# Substitutions in a minibinder against a Rho N-terminal domain protein

The target is the Rho termination factor N-terminal domain-containing protein from Novosphingobium.

Target sequence: MPQVKNISTGPRGAYLKGVLTMAEVGQTVEADDFAEEWFQELDGDDAPSLTKMTVDELKAFAEANEIDLGDATKKADILSAIELALEDK

Starting minibinder sequence: SPPGPNEISREEFKELVKEVDAELEKYFAKADPNDKEVQRLRDMKGGVTAYQEMVLAHSRKKGVVSKKTAKMILAAFARILKKIKKLVQ

The two are predicted to dock like this:
Amino acid sequence: MPQVKNISTGPRGAYLKGVLTMAEVGQTVEADDFAEEWFQELDGDDAPSLTKMTVDELKAFAEANEIDLGDATKKADILSAIELALEDK
Amino acid sequence: SPPGPNEISREEFKELVKEVDAELEKYFAKADPNDKEVQRLRDMKGGVTAYQEMVLAHSRKKGVVSKKTAKMILAAFARILKKIKKLVQ
Repeated sequence: MPQVKNISTGPRGAYLKGVLTMAEVGQTVEADDFAEEWFQELDGDDAPSLTKMTVDELKAFAEANEIDLGDATKKADILSAIELALEDK
Repeated sequence: SPPGPNEISREEFKELVKEVDAELEKYFAKADPNDKEVQRLRDMKGGVTAYQEMVLAHSRKKGVVSKKTAKMILAAFARILKKIKKLVQ
């Protein structure tokens, strides 16, 4: 369900399944019907998948970001280590 | 649509990357390409570049990149820049 943030200059209403929710300035609420001039729709996860990078690229990326891969050698283990570290940042 | 408070425009992100990339290549051009540490830094840049290009492709439709993602990429490039500057001093 989309989450939307009140980017306007005052309290504004947005609807979810016909139920009005009032949002303070800067507040995020869940809504499916809202004025786009007052609310900005937020995407949940807008990060690309790392699976298309090669193992060598993933290792280099991890090193550049100071991510400790430990003893991971398989791509799946390397991906898991990177994804965990990025979630923590 | 205009970027939210936690986003930057795709175009602004591209300009920032272009600037740091030009600075990186300036210093790599001064460095000994046979130095193992220079080669390692070049590989690190390659890994960050691979991710940065995926982020640009992923952000094409919305035209924005999250500030968190942009800061992580630019910080990784900045770390590489600091290291290559030190090697050519």

All structures and effects on binding are computed predictions, not measurements.

## G47A and R79Y

With the starting design as the baseline, this mutant combines G47A in helix 2 with R79Y in helix 3. Gly47 only grazes the target's Met53, Glu57, Ala60 and Phe61, while Arg79 hydrogen-bonds to the backbone of target Ala64 and rests against Glu66.

The mutant is expected to be a weaker binder and is set aside. Ala47 meets target Glu57, and Tyr79 hydrogen-bonds to target Glu63 while touching Ala64 and Glu66. The backbone bond is gone, and binder residues Arg40, Ala50 and Met54 each lose some packing. These losses may outweigh the gains, though either substitution could be responsible.

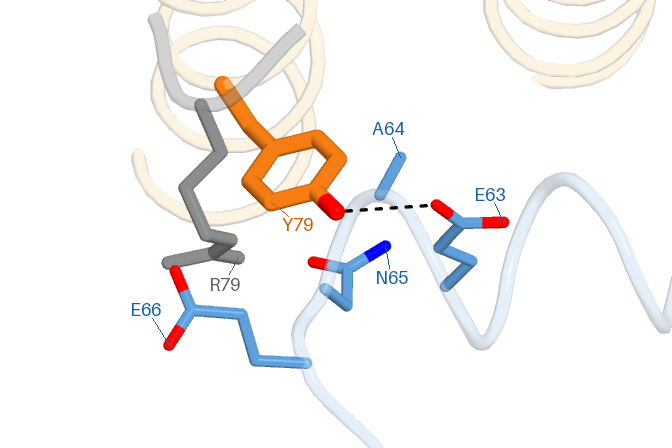
R79Y, with the old side chain in gray, the new one in orange, and target Glu63, Ala64, Asn65 and Glu66 in blue. Throughout, dashed lines are the polar contacts of just the one model drawn; the text follows the consensus of the predictions, so the two can differ.

## R40K and H58R

R40K and H58R both lie in helix 2. Arg40 forms a salt bridge with target Glu63, and His58 lies along the target loop from Asp46 to Pro48, hydrogen-bonding to Asp46.

Predicted affinity decreases, so the baseline stays. No reliable bound arrangement emerges to explain why. Both new side chains are positive, which suggests that complementing the target's acidic residues in charge is not enough.

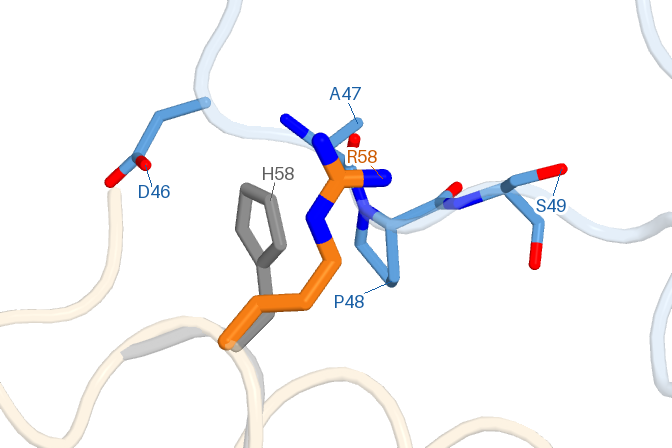
H58R laid onto the baseline pose, beside target Asp46, Ala47, Pro48 and Ser49.

## M44H and Y51F

In helix 2, M44H replaces a methionine lying against target Glu63 and Ala64. Y51F takes the hydroxyl off a tyrosine that contacts target Pro48, Leu50, Met53 and Phe61.

The pair is expected to hurt greatly and is dropped. The mutant cannot be placed on the target with confidence. Histidine may be a poor substitute for a flexible nonpolar chain, or the hydroxyl may matter, but the two effects cannot be separated.

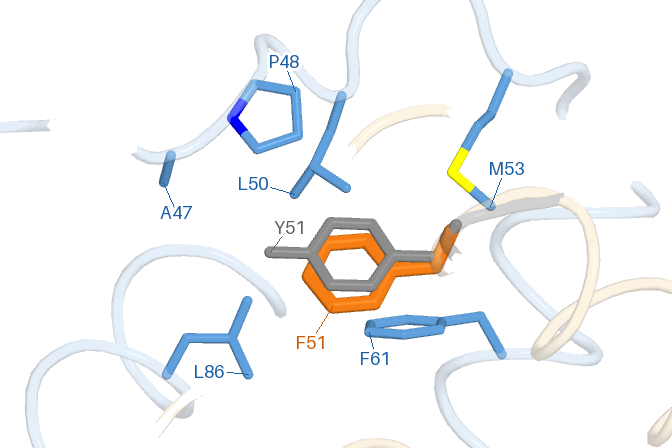
Y51F laid onto the baseline pose, near target Pro48, Leu50, Met53 and Phe61.

## R40F

R40F puts an aromatic ring in place of the helix 2 arginine that both touches target Glu63 and pairs with its charge.

A weaker binder is expected, and Arg40 stays. Phe40 still leans on target Glu63 but cannot form a salt bridge, so the charge pairing probably supplies something that contact alone does not.

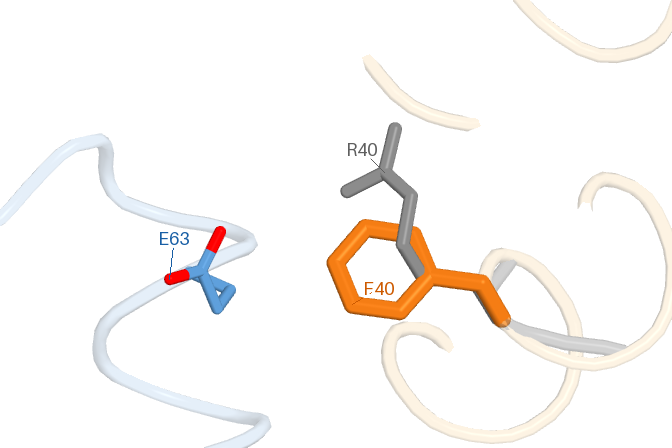
R40F beside target Glu63, with the old binder laid onto the new pose.

## R79L

R79L changes the helix 3 arginine that donates a hydrogen bond to the backbone of target Ala64 and lies against Glu66.

Predicted affinity decreases sharply, and the substitution is discarded. There is no trustworthy model of this complex. A leucine side chain is shorter, uncharged and unable to donate a hydrogen bond, so a lost polar anchor at the end of the target helix is a plausible cause.

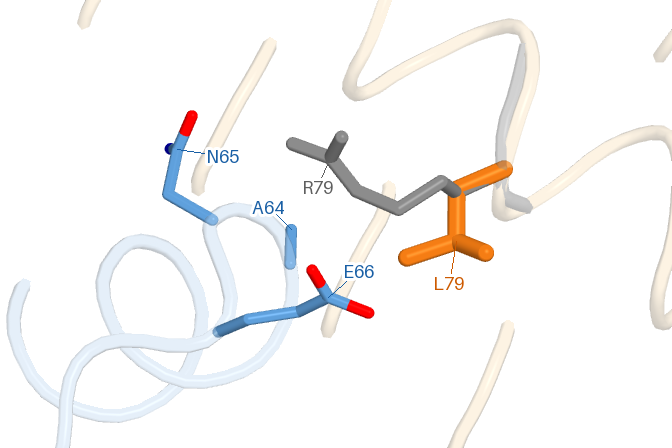
R79L laid onto the baseline pose, with target Ala64, Asn65 and Glu66.

## R40F and H58R

This mutant joins R40F with H58R, replacing the binder's salt bridge partner for target Glu63 and its hydrogen-bond partner for target Asp46.

It is expected to be a much weaker binder and is not kept. Its position on the target is uncertain, leaving no contacts to interpret. Because R40F alone costs less against the same baseline, Arg58 appears to add a penalty in this setting.

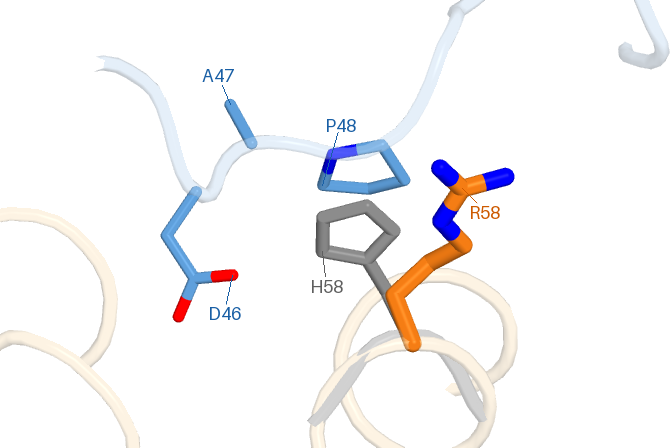
H58R laid onto the baseline pose, next to target Asp46, Ala47 and Pro48.

## K36P

K36P introduces proline into helix 2 at a lysine that has no lasting contact with the target.

Predicted affinity is essentially unchanged, and the baseline keeps Lys36. Pro36 also stays off the target. Proline often disrupts helices, but any distortion here seems not to reach the binding surface.

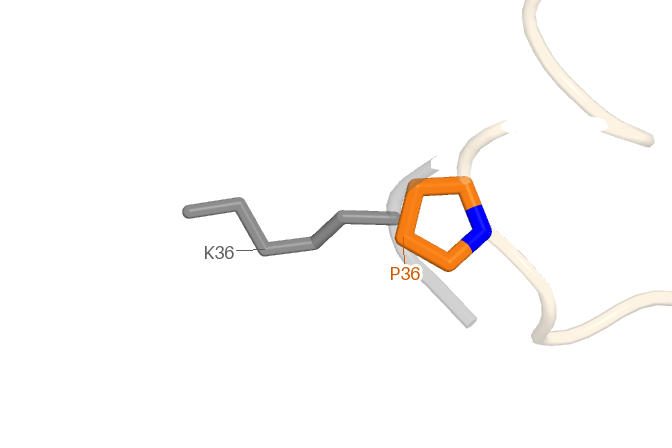
K36P, with no target residue close enough to be drawn.

## E7L and Y51W

E7L changes a residue in the binder's first strand that makes no persistent target contact. Y51W enlarges the helix 2 ring that sits among target Pro48, Leu50, Met53 and Phe61.

Together they are expected to hurt badly, and neither is retained. The bound arrangement is too uncertain to assign contacts. Tryptophan may be too bulky for the tyrosine's site, although an effect of Leu7 on the binder's fold cannot be excluded.

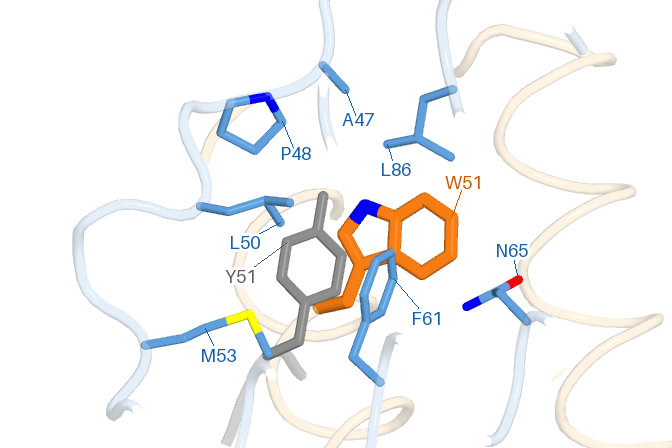
Y51W among target residues including Pro48, Leu50, Met53 and Phe61.

## M44Y and G47M

M44Y and G47M add bulk on neighboring turns of helix 2. Met44 contacts target Glu63 and Ala64, while Gly47 skims target Met53, Glu57, Ala60 and Phe61.

A large decrease in predicted affinity leaves the baseline as it is. No dependable complex is obtained. One possibility is that the larger side chains, singly or together, hold helix 2 away from the target helix it faces.

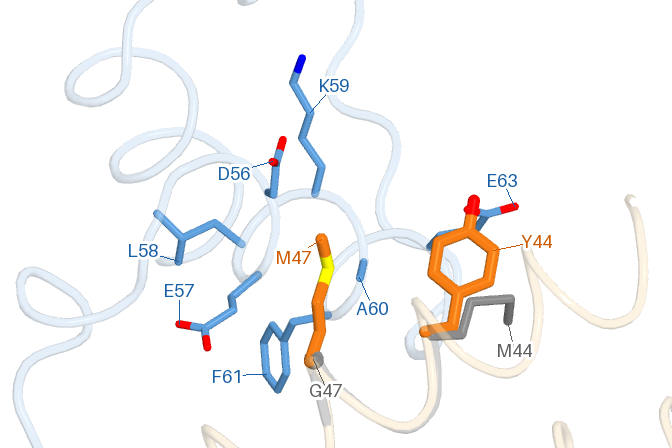
M44Y and G47M laid onto the baseline pose, facing target Glu57, Ala60, Phe61 and Glu63.

## P5D and H58Y

P5D alters a binder loop residue with no regular target contact. H58Y replaces the histidine that hydrogen-bonds to target Asp46 and lies along Ala47 and Pro48.

The mutant is expected to bind about as well as the baseline and is not adopted. Asp5 stays off the target. Tyr58 spreads over target Asp45 through Pro48 and hydrogen-bonds to Lys52, while binder Met54 picks up target Ser49. These contacts may compensate for the lost bonds to Asp46.

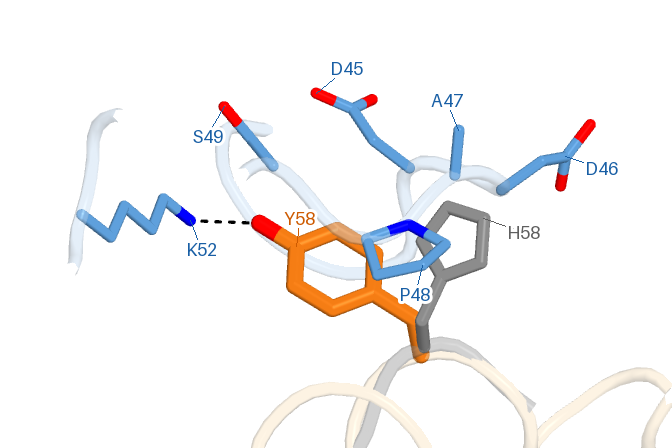
H58Y with target Asp45 through Ser49 and Lys52, the old binder laid onto the new pose.

## H58M

H58M exchanges the binder's polar ring on target Asp46, Ala47 and Pro48 for a flexible nonpolar chain.

This substitution is expected to hurt, so His58 remains. Met58 touches only target Pro48, though binder Met54 again gains target Ser49. The likely cost is losing hold of the acidic part of the loop with no polar interaction in exchange.

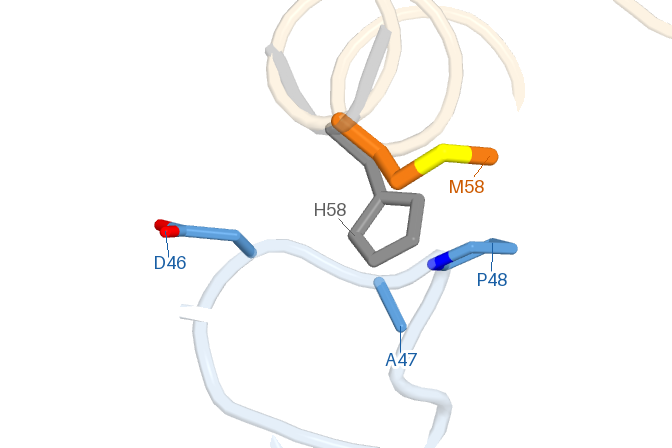
H58M near target Asp46, Ala47 and Pro48, with the old binder laid onto the new pose.

## M54L

M54L places a branched side chain in helix 2, where methionine contacts target Pro48 and Met53.

Predicted affinity increases, and this mutant becomes the baseline. Leu54 keeps both partners and adds target Leu50 and Lys52. Binder Ala50 also reaches target Met53, while Arg79 slips off target Glu66. Leucine probably fits this largely nonpolar loop surface more snugly, and it has less flexibility to give up on binding.

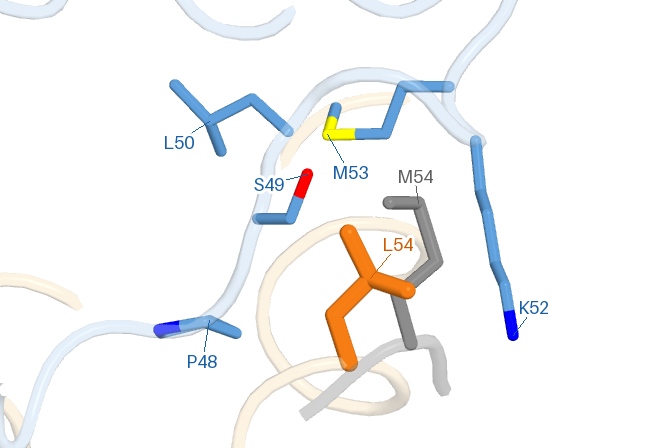
M54L against target Pro48, Ser49, Leu50, Lys52 and Met53.

## L54A and H58R

L54A trims the new leucine, which contacts target Pro48, Leu50, Lys52 and Met53. H58R accompanies it, replacing the histidine that rests on target Asp46 through Pro48.

A far weaker binder is expected, and the M54L baseline stands. Ala54 merely brushes target Pro48 and Ser49. Arg58 touches target Pro48 and hydrogen-bonds to the Ala47 backbone but leaves Asp46, and binder Met72 loses target Leu86. Reduced nonpolar packing is a likely contributor, though Arg58 may share the blame.

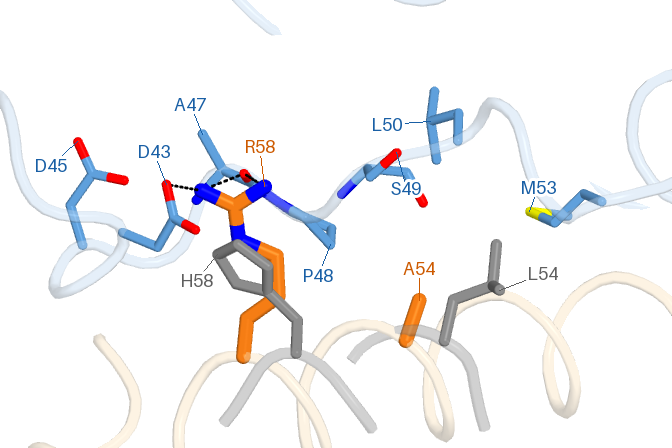
H58R and L54A, with target residues including Ala47, Pro48, Ser49, Leu50 and Met53.

## A50V and Y51R

A50V and Y51R change adjacent helix 2 residues. Ala50 touches target Met53 and Glu57, and Tyr51 sits against target Pro48, Leu50, Met53 and Phe61.

Predicted affinity decreases steeply, and both are discarded. Yet Val50 and Arg51 keep those partners, and Arg51 adds a hydrogen bond to the backbone of target Pro48, so the contacts do not explain the result. Burying a charge among nonpolar residues could be costly, as could valine's lower preference for helices.

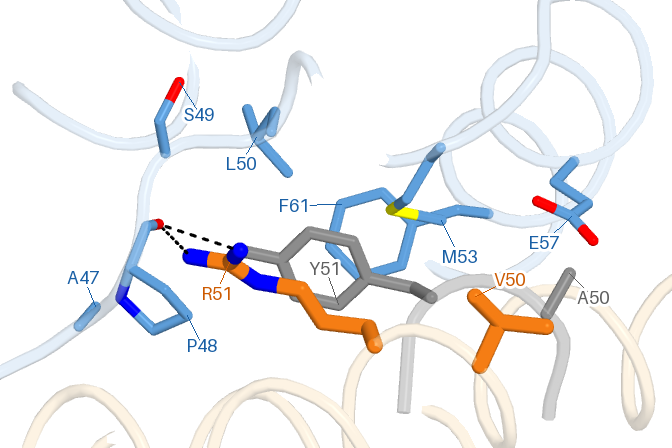
Y51R and A50V, with target residues including Pro48, Leu50, Met53, Glu57 and Phe61.

## H58K

H58K puts lysine where the binder's histidine lies along target Asp46, Ala47 and Pro48.

The substitution is expected to be neutral and is not carried forward. Lys58 contacts target Asp45 and Pro48. Like histidine and tyrosine, and unlike methionine, it reaches an aspartate of this loop with a polar side chain, which may be why it is tolerated.

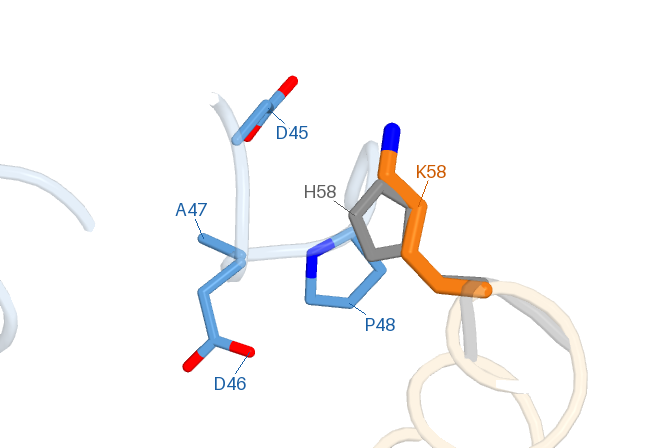
H58K beside target Asp45, Asp46, Ala47 and Pro48.

## V48T

V48T swaps a methyl group for a hydroxyl on a helix 2 residue in only glancing contact with target Phe61 and Ala64.

Predicted affinity holds about level, and Val48 stays. Thr48 makes the same faint contacts, although binder Tyr51 loses target Pro48. A side chain of similar shape seems sufficient at this lightly engaged position.

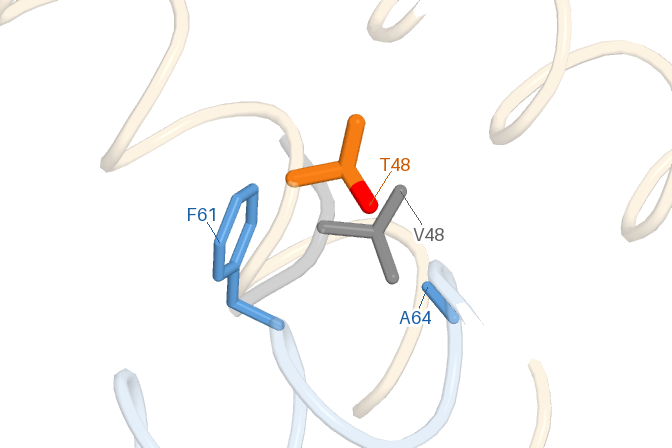
V48T near target Phe61 and Ala64.

## G47W

G47W installs the largest side chain at the helix 2 glycine that lightly touches target Met53, Glu57, Ala60 and Phe61.

The mutant is expected to be a much weaker binder and is rejected. It has no convincing placement on the target. All three mutants that replace Gly47 lose predicted affinity, suggesting that the helices leave little room here, though only this one isolates the position.

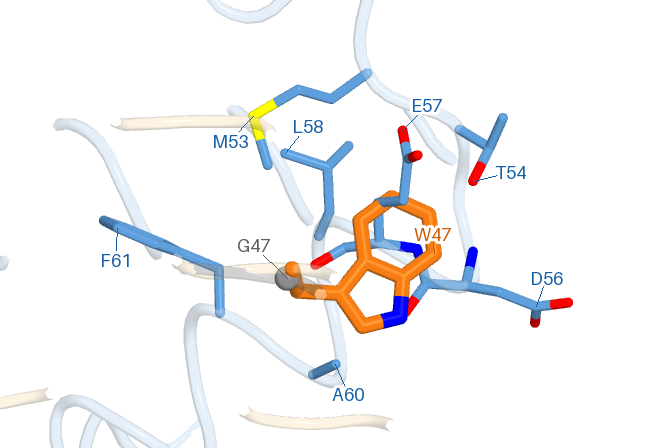
G47W laid onto the baseline pose, facing target Met53, Glu57, Ala60 and Phe61.

## M72N

M72N brings a shorter, polar side chain into helix 3, where methionine lies against target Phe61 and Leu86.

The change is expected to hurt, so Met72 is retained. Asn72 scarcely reaches target Asn65 and Leu86, and binder Tyr51 loses target Pro48. Binder Lys68 gains a hydrogen bond to the backbone of target Leu86 and Arg79 regains target Glu66, but these apparently do not make up for the lost hydrophobic packing.

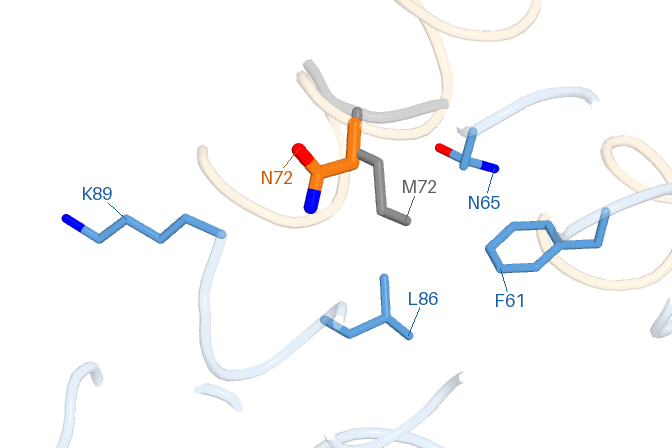
M72N with target Phe61, Asn65, Leu86 and Lys89.

## A76M and F77K

A76M and F77K alter neighbors in helix 3. Ala76 touches only target Ala64, and Phe77 has no sustained target contact.

The mutant is expected to be a stronger binder and becomes the baseline. Met76 spans target Phe61, Ala64 and Asn65, while Lys77 stays off the target. Binder Met72 trades target Phe61 for Asn65, and Arg79 recovers target Glu66. Methionine's longer reach is a plausible explanation, but neither substitution is tested alone, so the gain belongs to the pair.

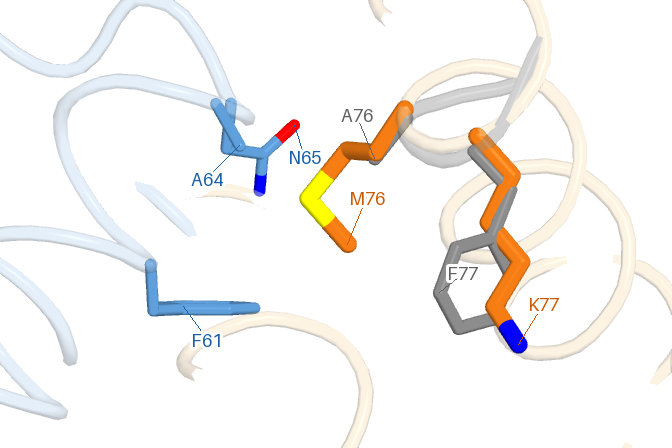
A76M and F77K, with target Phe61, Ala64 and Asn65.

## The design with M54L, A76M and F77K

The best design overall carries M54L, A76M and F77K. It is expected to be a much stronger binder than the starting design, and its interface is modelled with confidence.

Final sequence: SPPGPNEISREEFKELVKEVDAELEKYFAKADPNDKEVQRLRDMKGGVTAYQELVLAHSRKKGVVSKKTAKMILAMKARILKKIKKLVQ

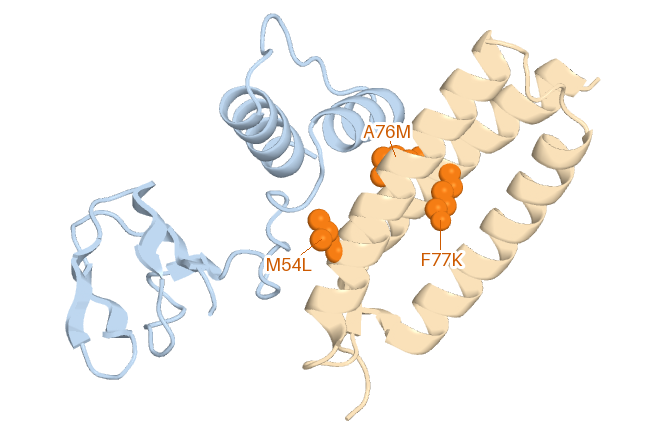
The final complex, with the target in pale blue, the binder in pale orange and the side chains changed by M54L, A76M and F77K as orange spheres.

## What the predictions favor

The predictions favor well-fitted nonpolar packing over the target's Pro48, Leu50, Met53 and Phe61. Binder helix 2 supplies Tyr51 and Leu54, flanked by Ala50 and Val55, with leucine preferred to methionine at 54. Helix 3 extends the surface, with Met72 reaching target Leu86 and Met76, introduced alongside Lys77, covering target Phe61 and Ala64. Binder Met44 also lies on Ala64.

Around this center, polar side chains are favored. Arg40 pairs with target Glu63, and Arg79 bonds to the backbone of target Ala64. Lys68, never varied, does the same at target Lys89. Binder position 58 accepts histidine, lysine or, alongside P5D, tyrosine, each of which reaches the target's Asp45 or Asp46.

Single substitutions in the binder argue against bulk at Gly47, nonpolar replacements at 40, 58 and 79, and a short polar residue at 72. Replacing Met44 or Tyr51, shrinking Leu54 or placing arginine at 58 also looks unfavorable for predicted affinity, although that evidence comes only from paired substitutions.